# Mutating a minibinder against tRNA (guanine-N(7)-)-methyltransferase

The target is tRNA (guanine-N(7)-)-methyltransferase from Bacillus cereus.

Target sequence: MRLRHKPYAMDRINEYSHIVIGNPEERAGNWKEVFGNEQPIHIEVGTGRGRFMYDMAKANPHINYIGIEKFTSVVVDALDKLIEEELPNLKLINKDAEDLTVFFAKGEIDRVYLNFSDPWPKKRHTKRRLTYKTFLRNYEEVLVEGGEIHFKTDNQGLFEYSLMSMAEYGMLLTYLSLDLHNSDFEGNIMTEYEEKFSSKGHRIYRVEAKYRTEPMQ

Starting binder: MTREELREIIESSPFLSPPVKEVLFQILAQPNNGQDEEIAIRIVERIIEYRREEEERRRRRRDDDDDD

This is the structural model for those sequences.
């Protein structure tokens, strides 16, 4: 069930344009200027209500974070949290993330997070999955050379598909867990969804994958 | 099926590219408790079956094109 549009959401977003960046396509190549520093930039595609990005930004003050969420009413919930305690290293984008190259220059992003994305289980919806090859290509374009995607889900079918898609794309897996919360992985920051459903016994799958650097001939 | 039996199937498979084989070996190398091992085996089996079906579909398309 989708959230209803909130009638004041757009006005509130416009009031806080230093947090929710209104014209992100005009910032491509200049995101370090937006943050006012030269620190690495990590993004989350489908940031939801922003709990993961907030906790990451608070735990890692020397990394800049951008949360991308297409649903305006959901973005307002993330914004309200930032109004109460602003983090200078966290910004939001209220846009569809279908083509990240609209918002970011080549090599501008240091890491991409994909957390509990929609599985789109029907075969005819394969192209909507955030690990489908066209998305992987867009991530590669905006990421630094040899950049990484960090992906986690509780959906086994999506995890199976995503591993296959990353492998067929030629990516290298640098971390893999079939049961994250019972692994020796350290420093996991949970999403709201993750906390709720792992406590109910859902198994969490996690993969880190990097794009290979092609050698010169 | 055992890990070793699957490794042999993966190594000899004509439908798996080297990058896909490497990923399947990484999945099979995960820590071995009984439940995790069963999940790893199931994931590997499903990816192998998906690749076999894709190759069969590709061969049918080539055969149809050659009939023109």
């Amino acid at each position: 069930m989708r959230l209803r549009h909130k009638p004041y959401a757009m006005d509130r977003i416009n009031e806080y344009s230093h947090i929710v960046i209104g014209n992100p396509e005009e910032r491509a190549g200049n995101w370090k200027e937006v943050f006012g520093n030269e620190q690495p930039i990590h993004i989350e595609v489908g940031t939801g209500r922003g709990r993961f990005m907030y906790d990451m930004a608070k735990a890692n003050p020397h990394i800049n974070y951008i949360g991308i969420e297409k649903f305006t009413s959901v973005v307002v919930d993330a914004l309200d949290k930032l109004i109460e305690e602003e983090l200078p290293n966290l910004k939001l984008i209220n846009k569809d993330a279908e083509d990240l190259t609209v918002f970011f220059a080549k090599g501008e992003i240091d890491r991409v997070y994909l957390n509990f994305s929609d599985p789109w289980p029907k075969k005819r919806h394969t192209k909507r999955r955030l690990t489908y090859k066209t998305f992987l290509r867009n991530y590669e374009e905006v990421l630094v050379e040899g950049g990484e995607i960090h992906f986690k889900t509780d959906n086994q079918g999506l995890f199976e598909y995503s591993l296959m898609s990353m492998a067929e794309y030629g990516m290298l897996l640098t971390y893999l867990s079939l049961d994250l919360h019972n692994s020796d992985f350290e420093g996991n920051i949970m999403t709201e969804y993750e906390e709720k459903f792992s406590s109910k016994g859902h198994r969490i799958y996690r993969v880190e994958a990097k794009y290979r650097t092609e050698p010169m001939q | 099926m055992t890990r070793e039996e699957l490794r042999e199937i993966i190594e000899s498979s004509p439908f798996l590219s080297p990058p896909v084989k490497e990923v399947l070996f990484q999945i099979l190398a995960q820590p071995n408790n009984g439940q995790d091992e069963e999940i790893a085996i199931r994931i590997v089996e499903r990816i192998i079956e998906y690749r076999r079906e894709e190759e069969e579909r590709r061969r049918r398309r080539r055969d149809d094109d050659d009939d023109d």

All structures and effects on binding are computed from a model of the interface, not measured.

## Step 1: I27A and R46A

Together, I27A and R46A leave predicted affinity about the same. Ile27, in the binder's second helix, lies against target Leu163 and Leu176, while Arg46, in its third, forms a salt bridge with target Glu160. With both shortened, the binder settles differently, Ala27 grazing target Leu178 and Ala46 meeting target Met164. The starting design remains the parent.

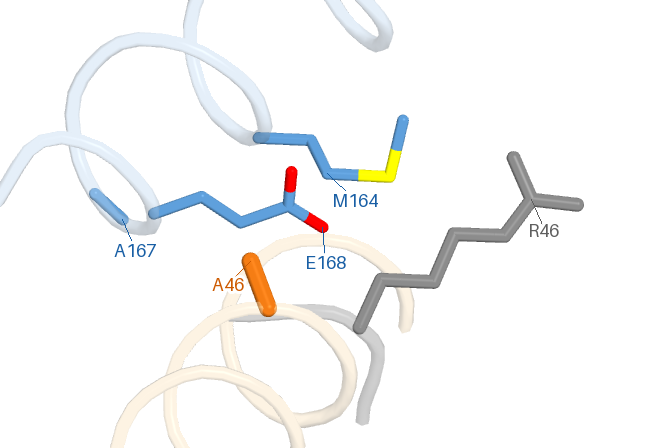
R46A near target Met164, Ala167 and Glu168, with the old binder laid onto the new pose, the old side chain gray, the new one orange and target residues blue. Throughout, dashed lines are the polar contacts of just the one model drawn; a bond that most other predictions lack is treated as absent in the text.

## Step 2: I27M

With I27M, predicted affinity is essentially unchanged. The binder again changes pose, and the flexible methionine rests on target Leu178 instead of Leu163 and Leu176. One hydrophobic contact may substitute for another. The parent is kept.

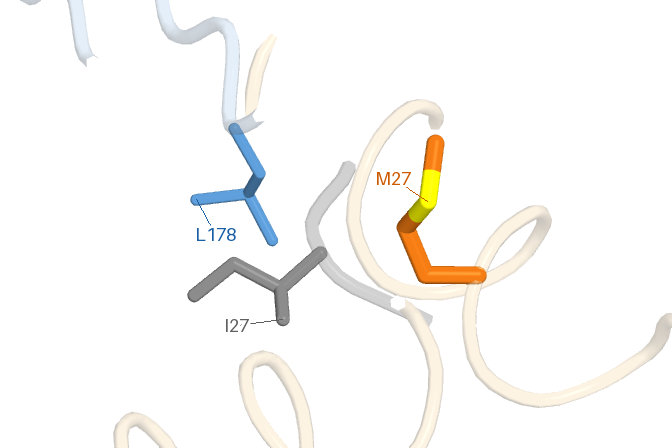
I27M beside target Leu178, with the old binder superimposed on the new pose.

## Step 3: R46A

R46A alone makes little difference to predicted affinity. The salt bridge to target Glu160 disappears, and Ala46 meets target Met164 in a rearranged complex, which may offset the loss. The parent keeps Arg46.

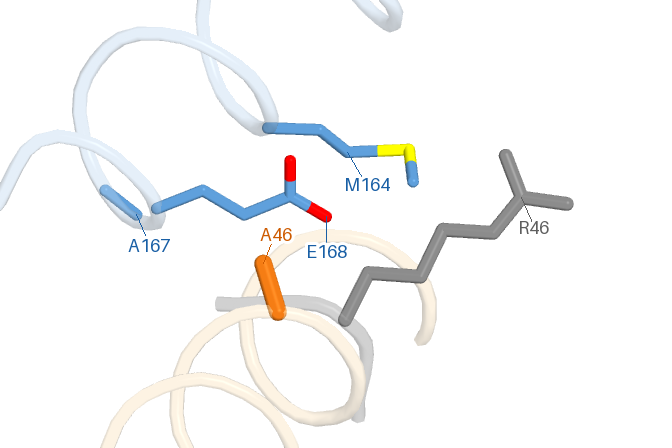
R46A near target Met164, Ala167 and Glu168, with the old binder superimposed on the new pose.

## Step 4: Q35G and Y50H

Predicted affinity holds level with Q35G and Y50H, both in the third helix. Glycine gives up a marginal contact with target Arg203. In an altered pose, His50 lies against target Glu168, whereas Tyr50 covers target Met164. Neither mutation is retained.

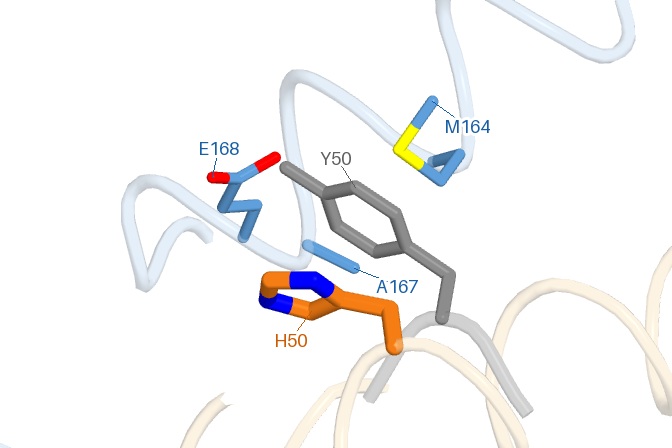
Y50H near target Met164, Ala167 and Glu168, with the old binder superimposed on the new pose.

## Step 5: I39L and I47L

The pair I39L and I47L gives much the same predicted affinity. Binder residue 39 moves from target Arg203 to Leu178, residue 47 now only brushes target Met164, and binder Ile43 leaves target Gln156. Leucine preserves size and hydrophobicity, which may explain the tolerance. The parent stands.

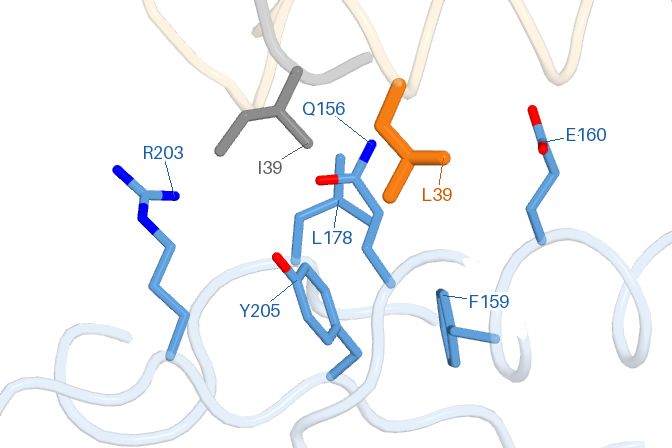
I39L among target residues including Leu178, Arg203 and Tyr205.

## Step 6: P19Y

Predicted affinity is higher with P19Y. Pro19, in the binder's second helix, scarcely reaches target Ala167. Tyrosine extends to the target's loop residues Gly170, Arg212 and Met216 and hydrogen-bonds to the Met216 backbone. A broad ring anchored by a polar contact plausibly accounts for the gain. This variant becomes the parent.

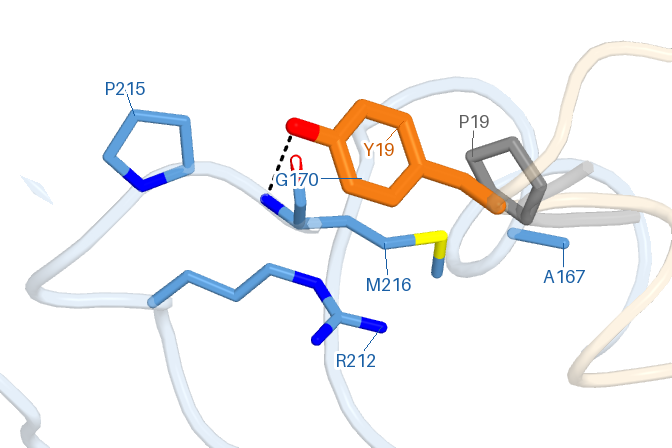
P19Y with target Ala167, Gly170, Arg212 and Met216.

## Step 7: Q30E and R51Q

Combining Q30E with R51Q lowers predicted affinity. In the parent, the binder's loop residue Gln30 lies on target Leu176 and Leu178, and its Arg51 pairs with target Glu168. The pose changes, and neither replacement holds a steady contact. Placing a charge beside leucines, removing the salt bridge, or both could be responsible. The pair is dropped.

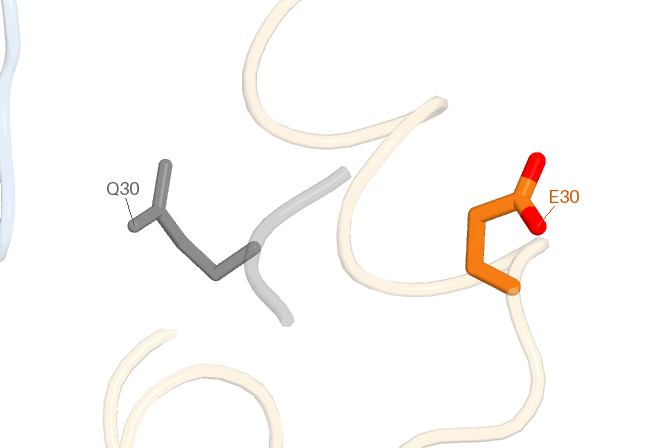
Q30E, with the old binder superimposed on the new pose and no target residue near enough to draw.

## Step 8: I47A

I47A leaves predicted affinity roughly where it is. Even alanine reaches target Met164, which loses contact with binder Tyr50 but gains binder Leu24. The packing around this methionine seems able to redistribute. The parent keeps Ile47.

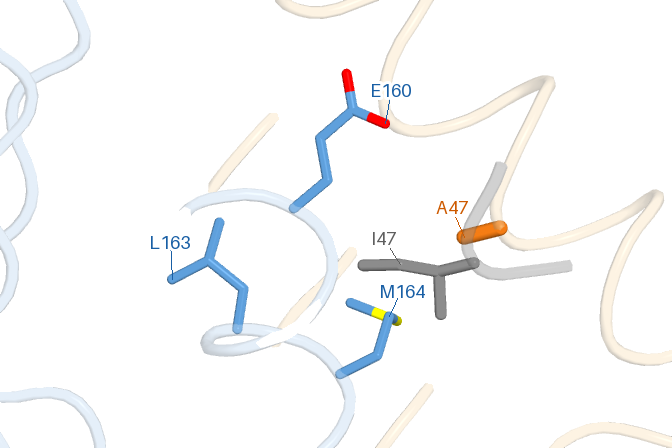
I47A beside target Glu160, Leu163 and Met164.

## Step 9: I43Y and R46Y

With I43Y and R46Y, predicted affinity is far lower. Binder Ile43 contacts target Glu160, and tyrosine adds target Gln156, Phe159, Leu178 and Tyr205. However, binder Tyr46 touches Glu160 without a salt bridge, and binder Tyr19 loses its hydrogen bond. The two rings may displace the binder enough to spoil other interactions, so wider local contact need not help. Both are discarded.

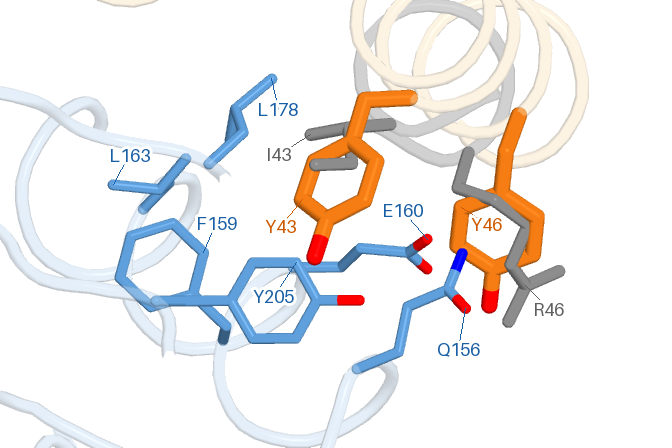
I43Y and R46Y among target Gln156, Phe159, Glu160, Leu178 and Tyr205.

## Step 10: D36N and I43S

D36N and I43S together give higher predicted affinity. Binder Asp36 forms a salt bridge with target Arg203 but sits near the like charge of target Asp179. Neutral asparagine hydrogen-bonds to Arg203 without that repulsion. Binder Ser43 adds a hydrogen bond to target Glu160, and binder Glu54 gains a salt bridge with target Lys123. Both mutations appear to suit this polar surface, though their contributions cannot be separated. They join Tyr19 in the new parent.

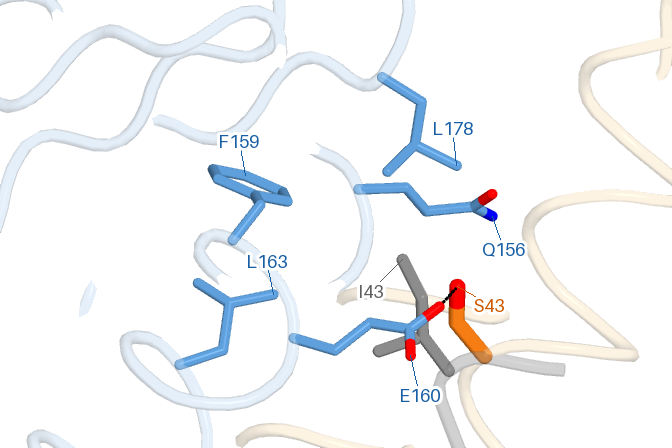
I43S near target Gln156, Phe159 and Glu160.

## Step 11: Y19P

The reversion Y19P lowers predicted affinity. Proline rests on target Ala167 and gives up the tyrosine's loop contacts, while binder Glu22 loses its salt bridge with target Arg212 and its contact with target Met216. Tyr19 may therefore also help position its neighbour, and it stays.

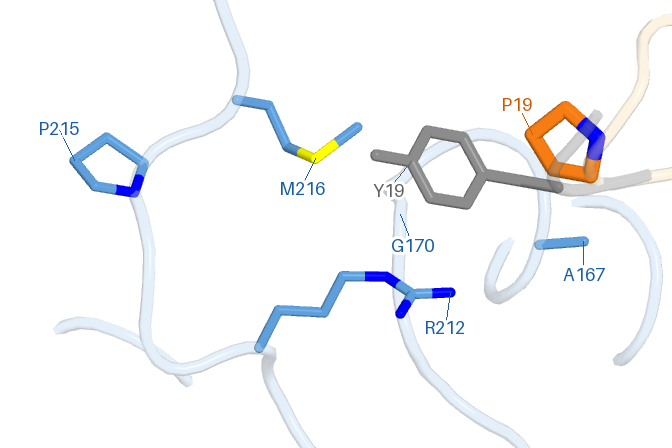
Y19P with target Ala167, Gly170, Arg212 and Met216.

## Step 12: I47M

Predicted affinity hardly moves with I47M. Methionine reaches beyond target Met164 to Glu160 and Leu163, but binder Arg51 stops packing against target Met164 and Glu168. Gains and losses seem to balance at this permissive position, and the parent is unchanged.

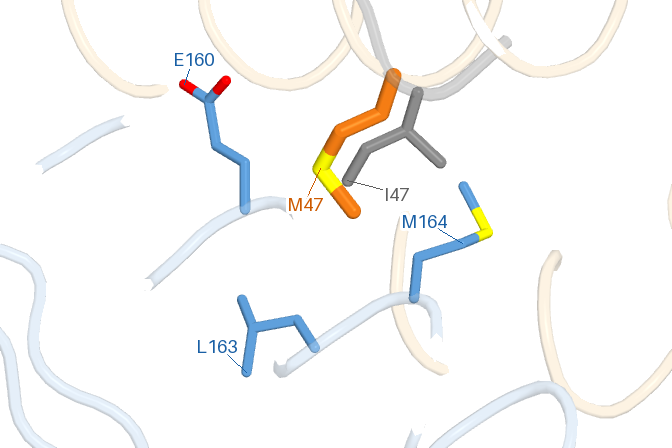
I47M beside target Glu160, Leu163 and Met164.

## Step 13: Y19L and Q35E

For Y19L with Q35E, predicted affinity is lower. Binder residue 35 exchanges a hydrogen bond to target Arg203 for a salt bridge, but Leu19 only skims target Ala167, Gly170 and Arg212 and makes no bond to Met216. Given the proline reversion, losing tyrosine is the likelier cause, although Q35E is not isolated. Neither is kept.

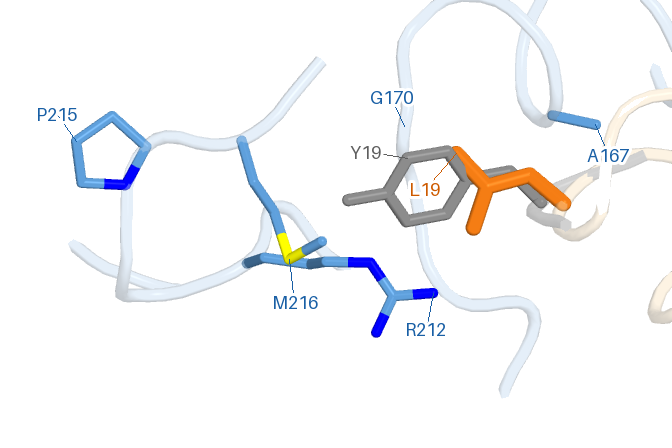
Y19L with target Ala167, Gly170, Arg212 and Met216.

## Step 14: R57K

R57K has no appreciable effect on predicted affinity. Either side chain puts a positive charge near target Lys123, so any repulsion presumably persists. Target Met216 loses its hydrogen bond with binder Tyr19 and gains contact with binder Pro18, suggesting that this bond alone is not decisive. Arg57 stays in the parent.

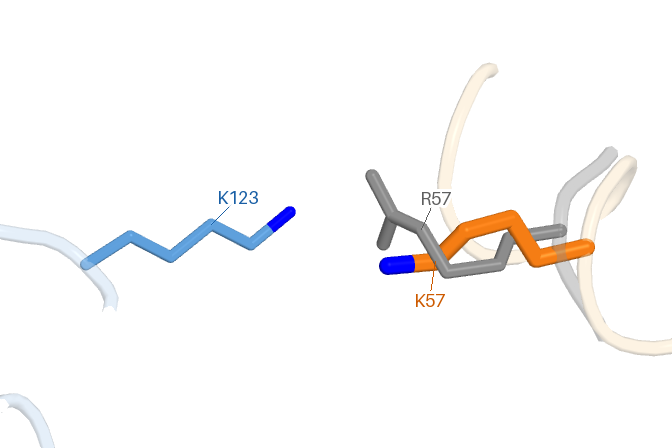
R57K beside target Lys123.

## Step 15: V23L

Predicted affinity is much lower with V23L. Valine, in the binder's second helix, fits against target Ala167 and Leu173, whereas leucine lies on target Leu163 and Met164. Binder Val20, Ile47 and Arg51 lose their packing against target Ala167, Met164 and Glu168, respectively. One extra carbon apparently overfills the site and disturbs both helices. The parent keeps valine.

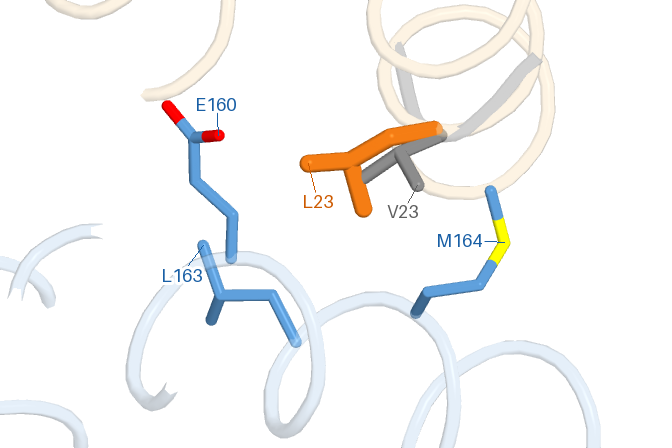
V23L near target Glu160, Leu163 and Met164, with the old binder superimposed on the new pose.

## Step 16: Y19I

Y19I yields lower predicted affinity. Isoleucine settles on the target's helical Ala167 and Glu168 instead of its loops, and binder Glu22 again loses target Arg212 and Met216. Hydrophobicity without tyrosine's reach seems insufficient, and the mutation is dropped.

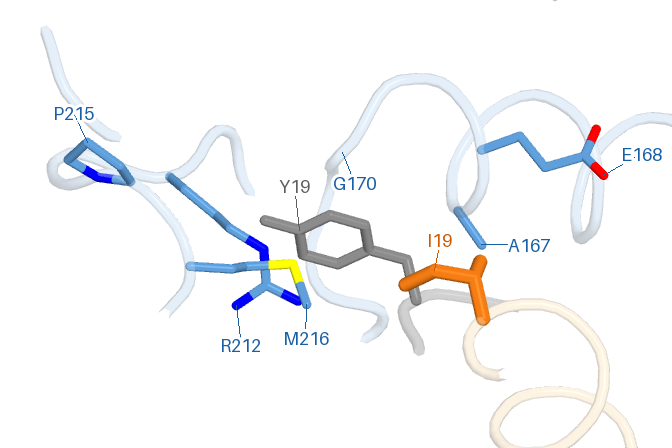
Y19I with target Ala167, Glu168, Arg212 and Met216.

## Step 17: Y19W and Q35E

When Y19W accompanies Q35E, predicted affinity is far lower. The binder adopts another pose, with Trp19 on a different target patch formed by Gln156, Phe159, Glu160, Leu178 and Tyr205. Binder residue 35 loses target Arg203 and finds no steady partner. The larger ring may not fit the tyrosine's site, though the two mutations are not separated. The parent stands.

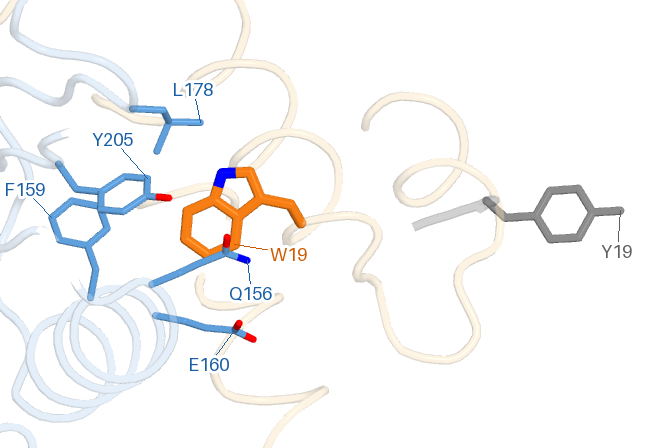
Y19W near target Phe159, Leu178 and Tyr205, with the old binder superimposed on the new pose.

## Step 18: Q26I and Y50H

Q26I and Y50H leave predicted affinity much lower. In the parent, Gln26 hydrogen-bonds to the backbone of target Leu173, in a strand, and Tyr50 covers target Met164. The variant cannot be placed reliably, so no new contacts explain the result. Suspicion falls tentatively on Q26I, because isoleucine's side chain cannot hydrogen-bond and Y50H is tolerated in step 4. Both are discarded.

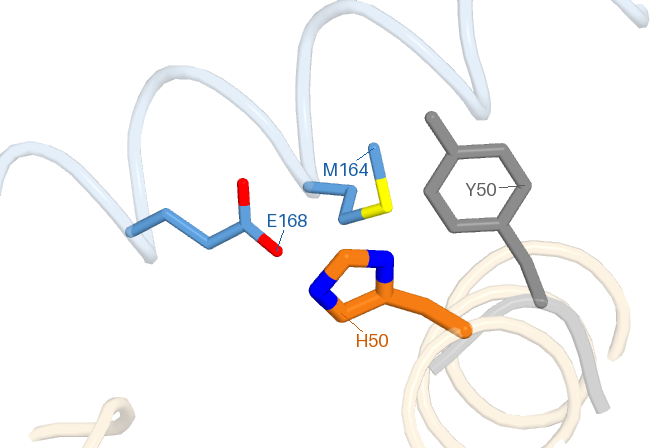
Y50H near target Met164 and Glu168, with the variant superimposed on the parent's pose.

## The final design and what the target favors

The best design is the parent from step 10, carrying P19Y, D36N and I43S. Its interface is confidently modelled, and its predicted affinity is far higher than the starting binder's.

Final binder: MTREELREIIESSPFLSPYVKEVLFQILAQPNNGQNEEIAIRSVERIIEYRREEEERRRRRRDDDDDD

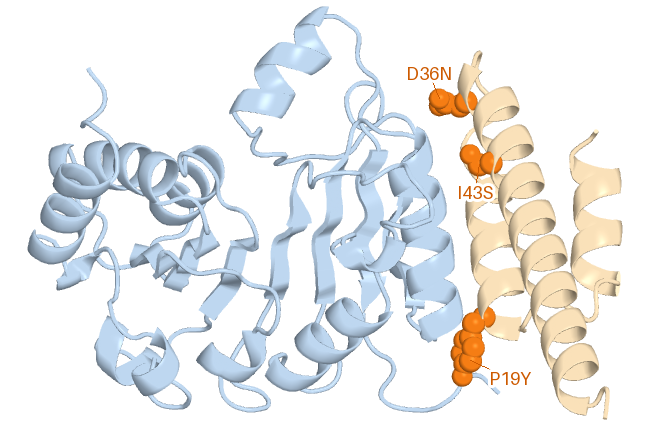
The final complex, with the target pale blue, the binder pale orange and side chains that differ from the start as orange spheres.

On the binder's second helix, the predictions favor tyrosine at position 19, reaching target Gly170, Arg212 and Met216, with binder Glu22 pairing with that arginine. They favor compact valine at 23 against target Ala167 and Leu173. Less certainly, they favor glutamines at 26 and in the loop at 30, which bond to the backbone of target Leu173 and Leu176.

On the third helix, they favor the neutral polar combination of Asn36 and Ser43, facing target Arg203 and Glu160. Binder Arg51 and Glu54 supply opposite charges to target Glu168 and Lys123, while position 47 accepts several nonpolar side chains against target Met164.

The predictions argue against replacing the binder's Tyr19, enlarging its Val23 or placing tyrosines at both 43 and 46, and against the pairs Q30E with R51Q and Q26I with Y50H.